The target was the putative pre-16S rRNA nuclease from Pseudomonadota.

Target sequence: MTQPEPSSTLLGFDFGEKRIGIAVGETLTGIAHPLMGLDSEANDRRFALIEKLVLDWKPQAFVVGRPRHADGGEHPIAKLAEKFGRRLAGRFNLPVTFVDETLSSAEAEAQMREQHARIRAKQDVDALAAAVILQSYLDDPNAHERLAT

Starting minibinder sequence: GPTREELERAFDFLDRLARLLISGEIPIGDAIVDDFQRALRRLIEQVEQYAGPAFTRDFMRRHREIARRPDVREKFFRFAALYFELYRRFREHQ

Predicted structure:
């Protein structure tokens, strides 16, 4: 009973409390691209901007990064990322998949983001992290946890 | 092989990405041009499964030729032109 990840276009998210990185990707070509960062403290402003992206790109699914400690311990941001994913699913009626991130992977991404920030705007760096998350999904879609209906 | 609808969605994706790069809303750089180049190559491969090798042979040859160019901005605009021609030809294909 293979259930496809049949979405042609996806939005991927690197969730944080004050900043969110966003990437876009496509399943047939299998490539993710960084799109933008959002700097919003109000939930309604964040979702208004995401709604515009949904209208522009017409994604059929969402991918959300979920931080994990290497030892399996619960990461404080993981619960917030899961809540964000549930909000996406509820607002847009689209499936959501979580991509687990280890602490060592997050540290490597932070180093890459700091290096790129010397060359690019800070929002581009957040979008890069989201693209890494989305690319991980595209590379192995069945290895990740789908949000239950 | 891919359905026509799946191909149309993949074309829509690349079209939007190309237009963002052309307009300057996203800066043209090595990483995103490499992404566009790879996505276009995979799209040509998928179109070949749908329309046959005669349809795509010239596109694949031209993709290889563009990939060898050293200048990232030139590569992007040449890949974009190849993409737009592929899209036009695909829309005309039965």
């Amino acid at each position: 009973m293979t259930q496809p990840e049949p979405s042609s276009t996806l939005l991927g998210f690197d969730f944080g409390e004050k900043r969110i990185g966003i990437a876009v990707g496509e399943t047939l070509t299998g490539i993710a691209h960084p799109l933008m960062g959002l700097d919003s403290e109000a939930n309604d402003r964040r979702f208004a901007l995401i709604e515009k992206l949904v209208l522009d790109w017409k994604p059929q699914a969402f991918v959300v990064g979920r931080p994990r400690h290497a030892d399996g311990g619960e990461h404080p941001i993981a619960k917030l990322a899961e809540k964000f994913g549930r909000r996406l699913a509820g607002r847009f009626n689209l499936p959501v998949t979580f991509v687990d991130e280890t602490l060592s992977s997050a540290e490597a991404e932070a180093q890459m983001r700091e290096q790129h920030a010397r060359i690019r705007a800070k929002q581009d760096v957040d979008a890069l992290a989201a693209a890494v998350i989305l690319q991980s999904y595209l590379d192995d879609p069945n290895a990740h946890e789908r949000l239950a209906t | 092989g891919p359905t026509r609808e799946e191909l149309e969605r993949a074309f829509d994706f690349l079209d939007r990405l190309a237009r963002l790069l052309i307009s300057g809303e996203i800066p043209i750089g090595d990483a995103i041009v490499d992404d566009f180049q790879r996505a276009l190559r995979r799209l040509i491969e998928q179109v070949e499964q749908y329309a046959g090798p005669a349809f795509t042979r010239d596109f694949m040859r031209r993709h290889r030729e563009i990939a060898r160019r050293p200048d990232v901005r030139e590569k992007f605009f040449r890949f974009a032109a190849l993409y737009f021609e592929l899209y036009r030809r695909f829309r005309e294909h039965q």

All structures and binding effects described here were computed, and none was measured.

## Arg9 to Gly

Mutating Arg9 to Gly in the binder's first helix was predicted to strengthen binding. The starting design could not be placed reliably on the target, whereas this variant could, with Gly9 just grazing target Ser7 and Glu26. Since glycine has no side chain to offer, the gain may have come from removing a long, charged one that fitted poorly. This variant became the reference.

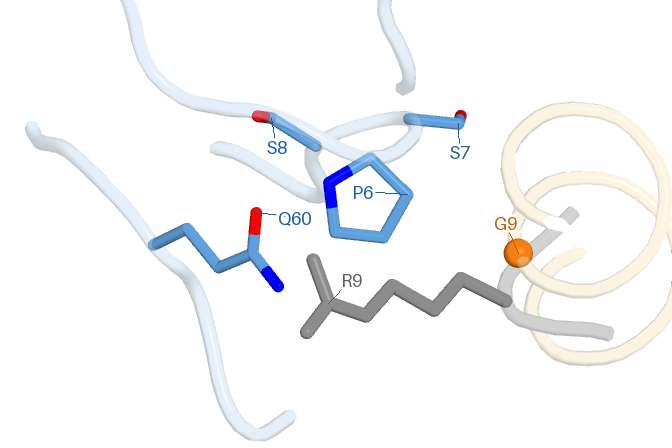
Arg9 to Gly, with the old side chain in gray, the new residue in orange, and target Pro6, Ser7, Ser8 and Gln60 in blue. These views use one predicted model apiece and draw its polar contacts as dashes; the text counts only contacts that most of the models share.

## Leu43 to Thr

Leu43 to Thr, in the binder's second helix, ranked worse and was dropped. Both side chains made only marginal contact with target Thr29, but binder Glu6 lost its packing against target Pro6 and Ser7. Threonine is β-branched and a poor helix former, so it may have disturbed how the helices sat together.

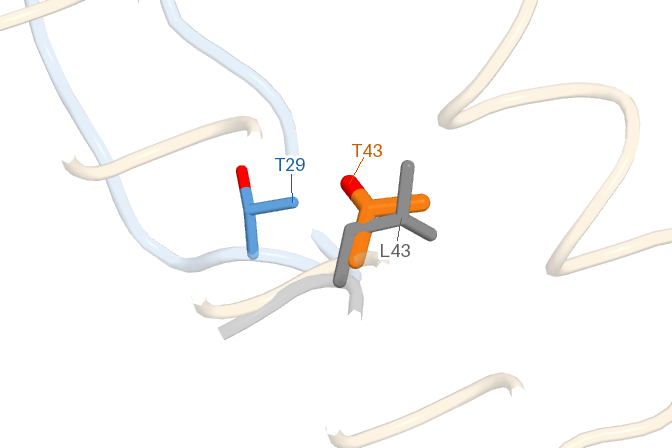
Leu43 to Thr, shown with target Thr29.

## Ala10 to Ile

The calculation strongly disfavored Ala10 to Ile in the binder's first helix. Alanine had rested against target Leu28, and with isoleucine no reliable binding arrangement emerged. The space was probably too tight for a bulky, branched side chain, even a hydrophobic one facing a leucine. Ala10 was kept.

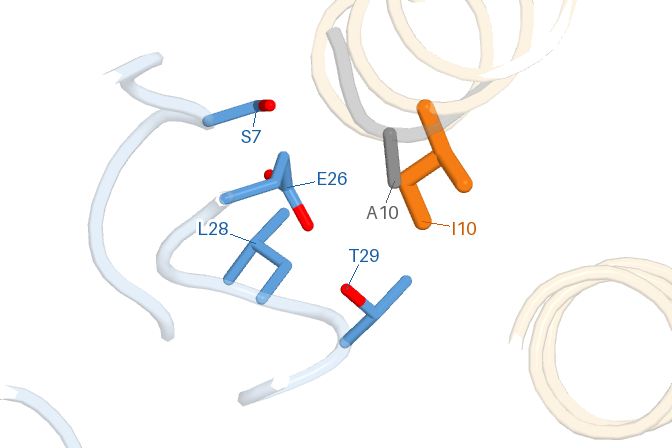
Ala10 to Ile, with target Ser7, Glu26, Leu28 and Thr29.

## Leu20 to Lys

Leu20 to Lys, further along the binder's first helix, gave a large predicted gain. Lysine lay against target Trp57, as leucine had. Elsewhere, binder Phe13 gained contact with target Thr9 and binder Ile26 with target Trp57, although binder Glu25 came close to the similarly charged target Asp56. Lysine's methylene chain plausibly preserved the packing on the aromatic ring while its positive tip suited the neighboring aspartate. The mutation joined Gly9 in the reference.

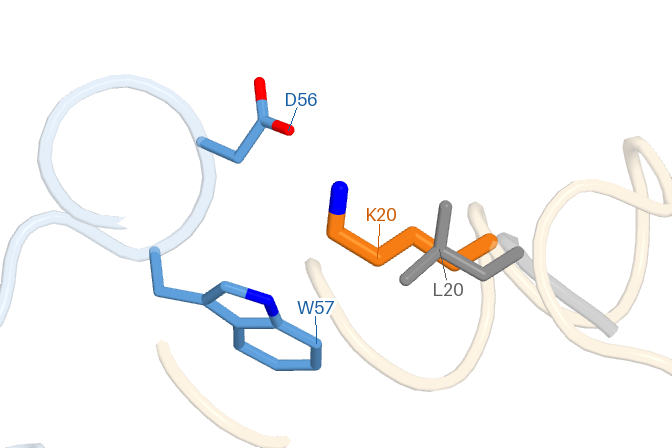
Leu20 to Lys, shown with target Asp56 and Trp57.

## Leu14 to Met

Leu14 to Met in the binder's first helix was predicted to be neutral. Neither residue made a consistent contact with the target, and both are hydrophobic and similar in size. A contact between binder Ala31 and target His116 disappeared at no evident cost. The reference kept Leu14.

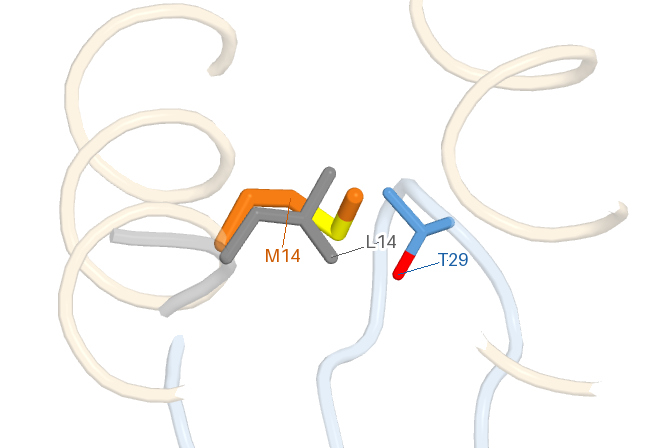
Leu14 to Met, with target Thr29.

## Asp35 to Ser

With Asp35 to Ser in the binder's second helix, the design ranked far better. Aspartate had leaned on target Ile31 and hydrogen-bonded to target His33, whereas serine both hydrogen-bonded to that histidine and packed against it.

The first helix also gained contacts: binder Glu6 met target Leu28, binder Phe13 met target His33, and binder Arg16 formed a hydrogen bond to the backbone of target Asp56. Binder Arg16, Ile26 and Ala31 lost their packing with target Lys58, Trp57 and His116, respectively. A smaller, uncharged partner for the histidine may have let the whole binder settle more favorably. Ser35 was carried forward with Gly9 and Lys20.

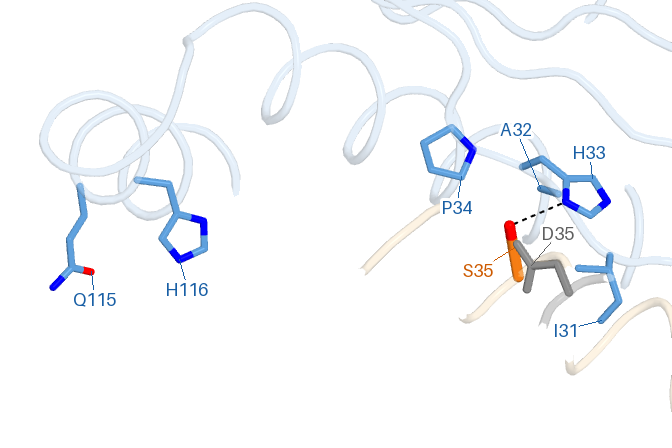
Asp35 to Ser, with target Ile31, Ala32, His33, Pro34, Gln115 and His116.

## Gln46 to Asn

Gln46 to Asn in the binder's second helix left the ranking about the same and was not adopted. The shorter amide still reached target Leu28, suggesting that glutamine's full length was unnecessary. Binder Ala31 gained a contact with target Leu128, while binder Glu6 lost its contact with target Leu28.

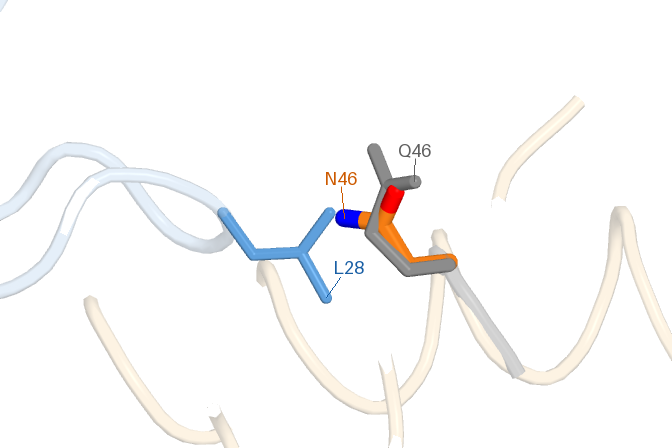
Gln46 to Asn, shown with target Leu28.

## Glu6 to Ala

The calculation was indifferent to Glu6 to Ala, near the start of the binder's first helix. Glutamate had lain against target Pro6 and Leu28, whereas alanine only brushed those residues and target Ser7. The glutamate's packing therefore seemed to contribute little. The reference was unchanged.

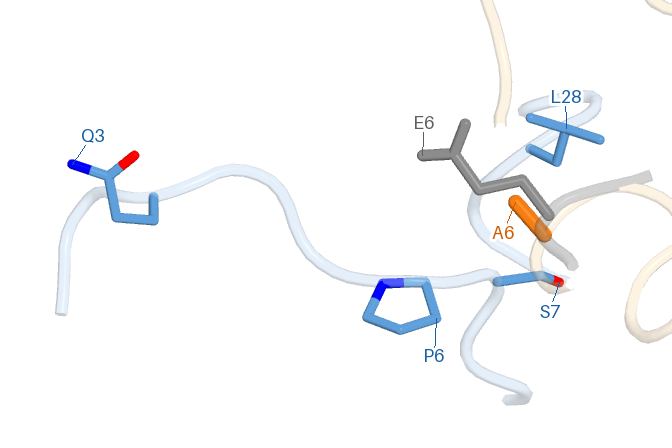
Glu6 to Ala, with target Gln3, Pro6, Ser7 and Leu28.

## Gln46 to Trp

Gln46 to Trp in the binder's second helix produced neither a predicted gain nor a loss. Tryptophan kept the packing against target Leu28 and added a hydrogen bond to its backbone, but binder Glu6 and Leu7 both lost contact with that leucine. The large ring appeared to trade existing contacts for its own, and Gln46 was retained.

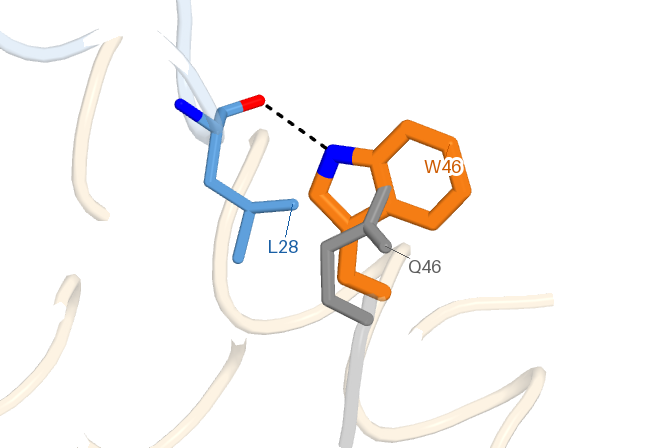
Gln46 to Trp, shown with target Leu28.

## Arg16 to Trp

Arg16 to Trp in the binder's first helix was predicted to be strongly deleterious. Arginine had hydrogen-bonded to the backbone of target Asp56 and rested on target Trp57, despite the nearby positive charge of target Lys58. The variant had no dependable placement on the target, so its contacts could not be read. A rigid, bulky ring probably could not reproduce arginine's reach and hydrogen-bonding geometry. Arg16 stayed.

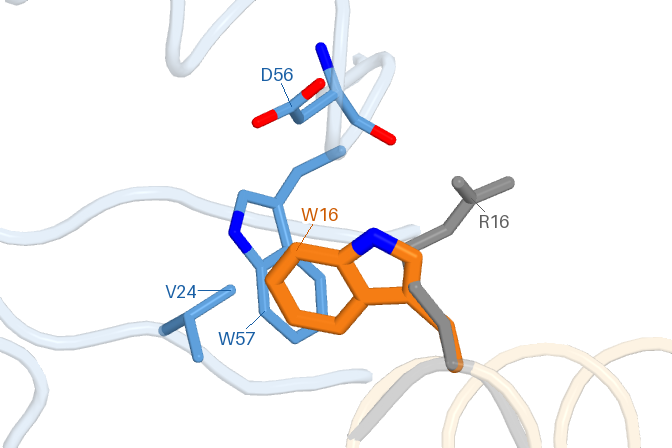
Arg16 to Trp, with the variant laid onto the reference's pose beside target Val24, Asp56 and Trp57.

## Ala39 to Gly

Ala39 to Gly in the binder's second helix ranked about level with the reference and was set aside. Alanine had sat against target Ile31, while glycine made only glancing contact with target Thr29 and Ile31. Binder Pro2 picked up a contact with target Leu28. Either the methyl group mattered little or the new contact made up for it.

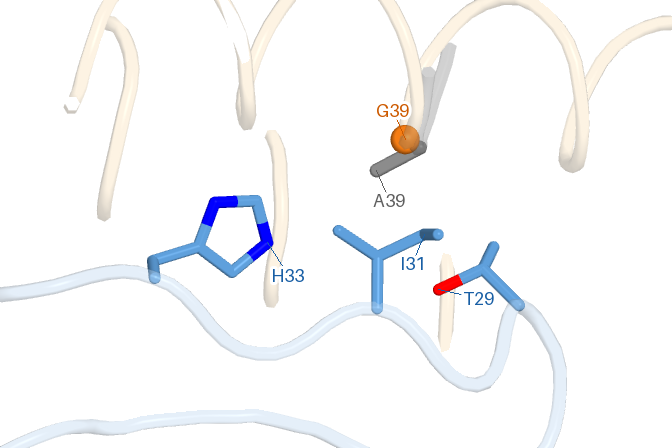
Ala39 to Gly, with target Thr29, Ile31 and His33.

## Glu6 to Lys

The charge reversal Glu6 to Lys in the binder's first helix was predicted to be neutral. Lysine kept the contact with target Pro6 but not the one with target Leu28. Together with the alanine variant, this suggested that neither charge nor length was important here. Glu6 remained in the reference.

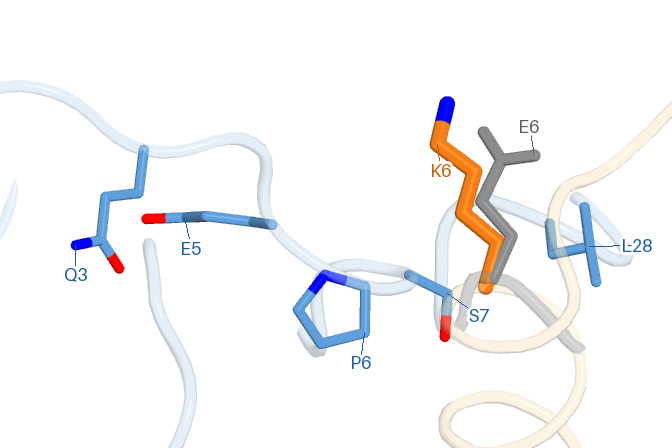
Glu6 to Lys, with target Gln3, Glu5, Pro6, Ser7 and Leu28.

## Arg42 to Met

Predicted binding was essentially unchanged by Arg42 to Met in the binder's second helix. Methionine preserved the packing against target Thr29 and Ile31 but gave up arginine's hydrogen bond to the Thr29 backbone. That bond and the positive charge were apparently dispensable. The mutation was not carried forward.

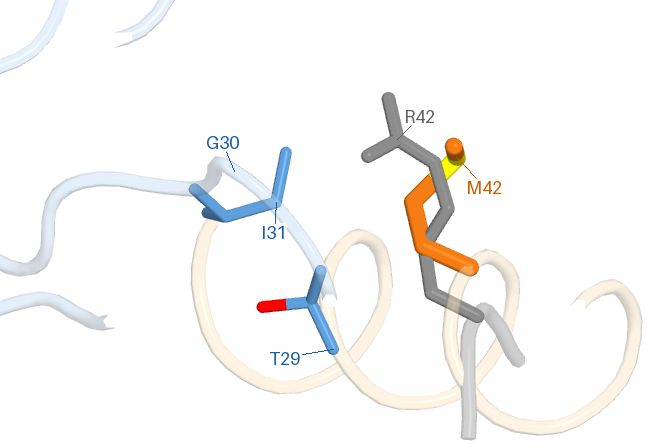
Arg42 to Met, with target Thr29, Gly30 and Ile31.

## Leu43 to Ala

Leu43 to Ala in the binder's second helix was neither favored nor disfavored by the calculation, and Leu43 was kept. Like leucine, alanine only skimmed target Thr29. Because a small residue that suits helices was tolerated, the earlier loss with threonine more likely reflected branching or polarity than reduced size.

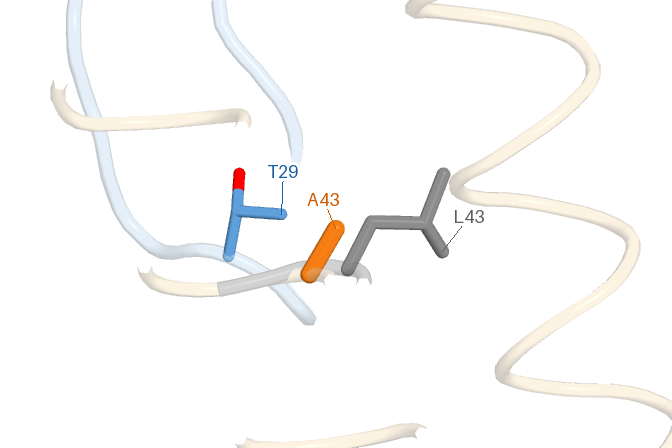
Leu43 to Ala, shown with target Thr29.

## Ala10 to Ser

Ala10 to Ser in the binder's first helix ranked about the same as the reference. Both residues sat against target Leu28. Alanine's backbone hydrogen bond to target Ser7 gave way to a hydrogen bond between serine and target Glu26, apparently an even exchange. Set beside the isoleucine variant, this suggested that small size mattered more than polarity. Ala10 was retained.

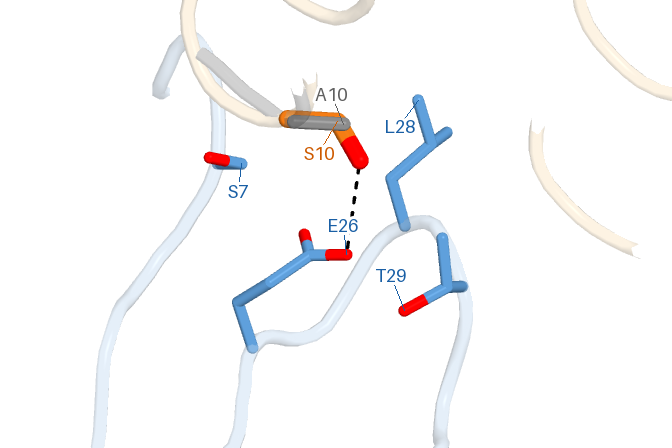
Ala10 to Ser, with target Ser7, Glu26, Leu28 and Thr29.

## Leu7 to Ile

Leu7 to Ile in the binder's first helix had no appreciable predicted effect and was not adopted. Both isomers made hydrophobic contact with target Leu28, which seemed to accept either shape. Binder Glu6 lost its contact with the same leucine, again without evident cost.

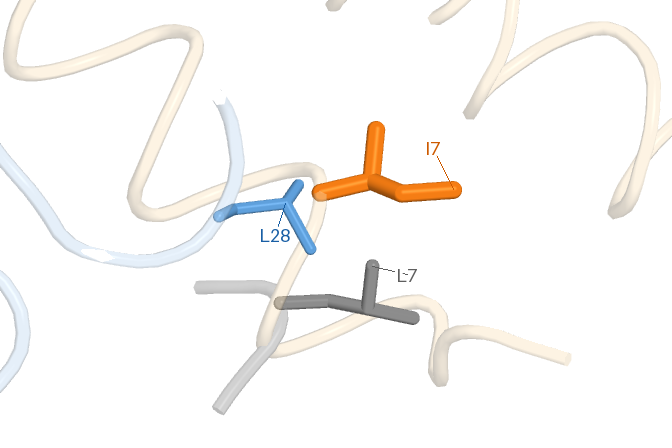
Leu7 to Ile, shown with target Leu28.

## Final design and target preferences

The best design overall combined Arg9 to Gly, Leu20 to Lys and Asp35 to Ser. It ranked far better than the start, and its interface was predicted with confidence.

Final sequence: GPTREELEGAFDFLDRLARKLISGEIPIGDAIVDSFQRALRRLIEQVEQYAGPAFTRDFMRRHREIARRPDVREKFFRFAALYFELYRRFREHQ

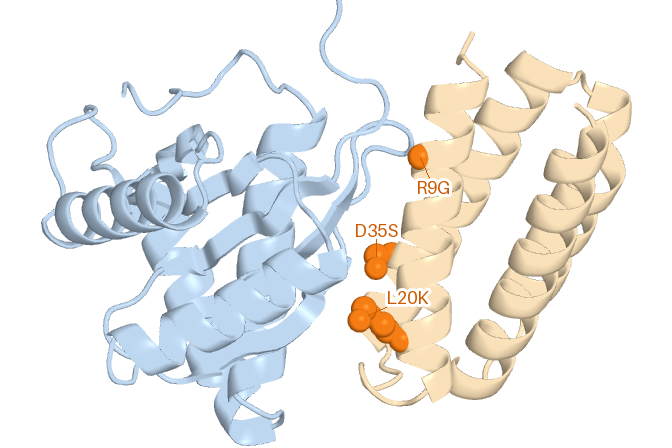
The whole final complex, with the target in pale blue, the binder in pale orange and the side chains that differ from the start as orange spheres.

In the model, the binder's first helix set Phe13 against target Thr9, Val24, Gly25, Glu26, His33 and Trp57, and Leu17 against target His33 and Trp57. Binder Arg16 and Lys20 also lay on that tryptophan, with Arg16 bonded to the backbone of target Asp56 and Lys20 forming a salt bridge with its side chain. The second helix covered the target from Leu28 to Pro34 through binder Ile32, Ser35, Arg38, Ala39, Arg42 and Gln46.

The predictions favored a binder with glycine rather than arginine at position 9, a small residue at 10, long, positively charged side chains at 16 and 20, and a small, uncharged hydrogen-bonding residue at 35. An aromatic residue at 13 and a hydrophobic one at 17 looked central, though neither position was varied. Positions 6, 7, 14, 39, 42 and 46 accepted the substitutions tried without a predicted gain. The calculation argued against a bulky, branched residue at 10, tryptophan at 16 and threonine at 43, and against returning to leucine at 20 or aspartate at 35.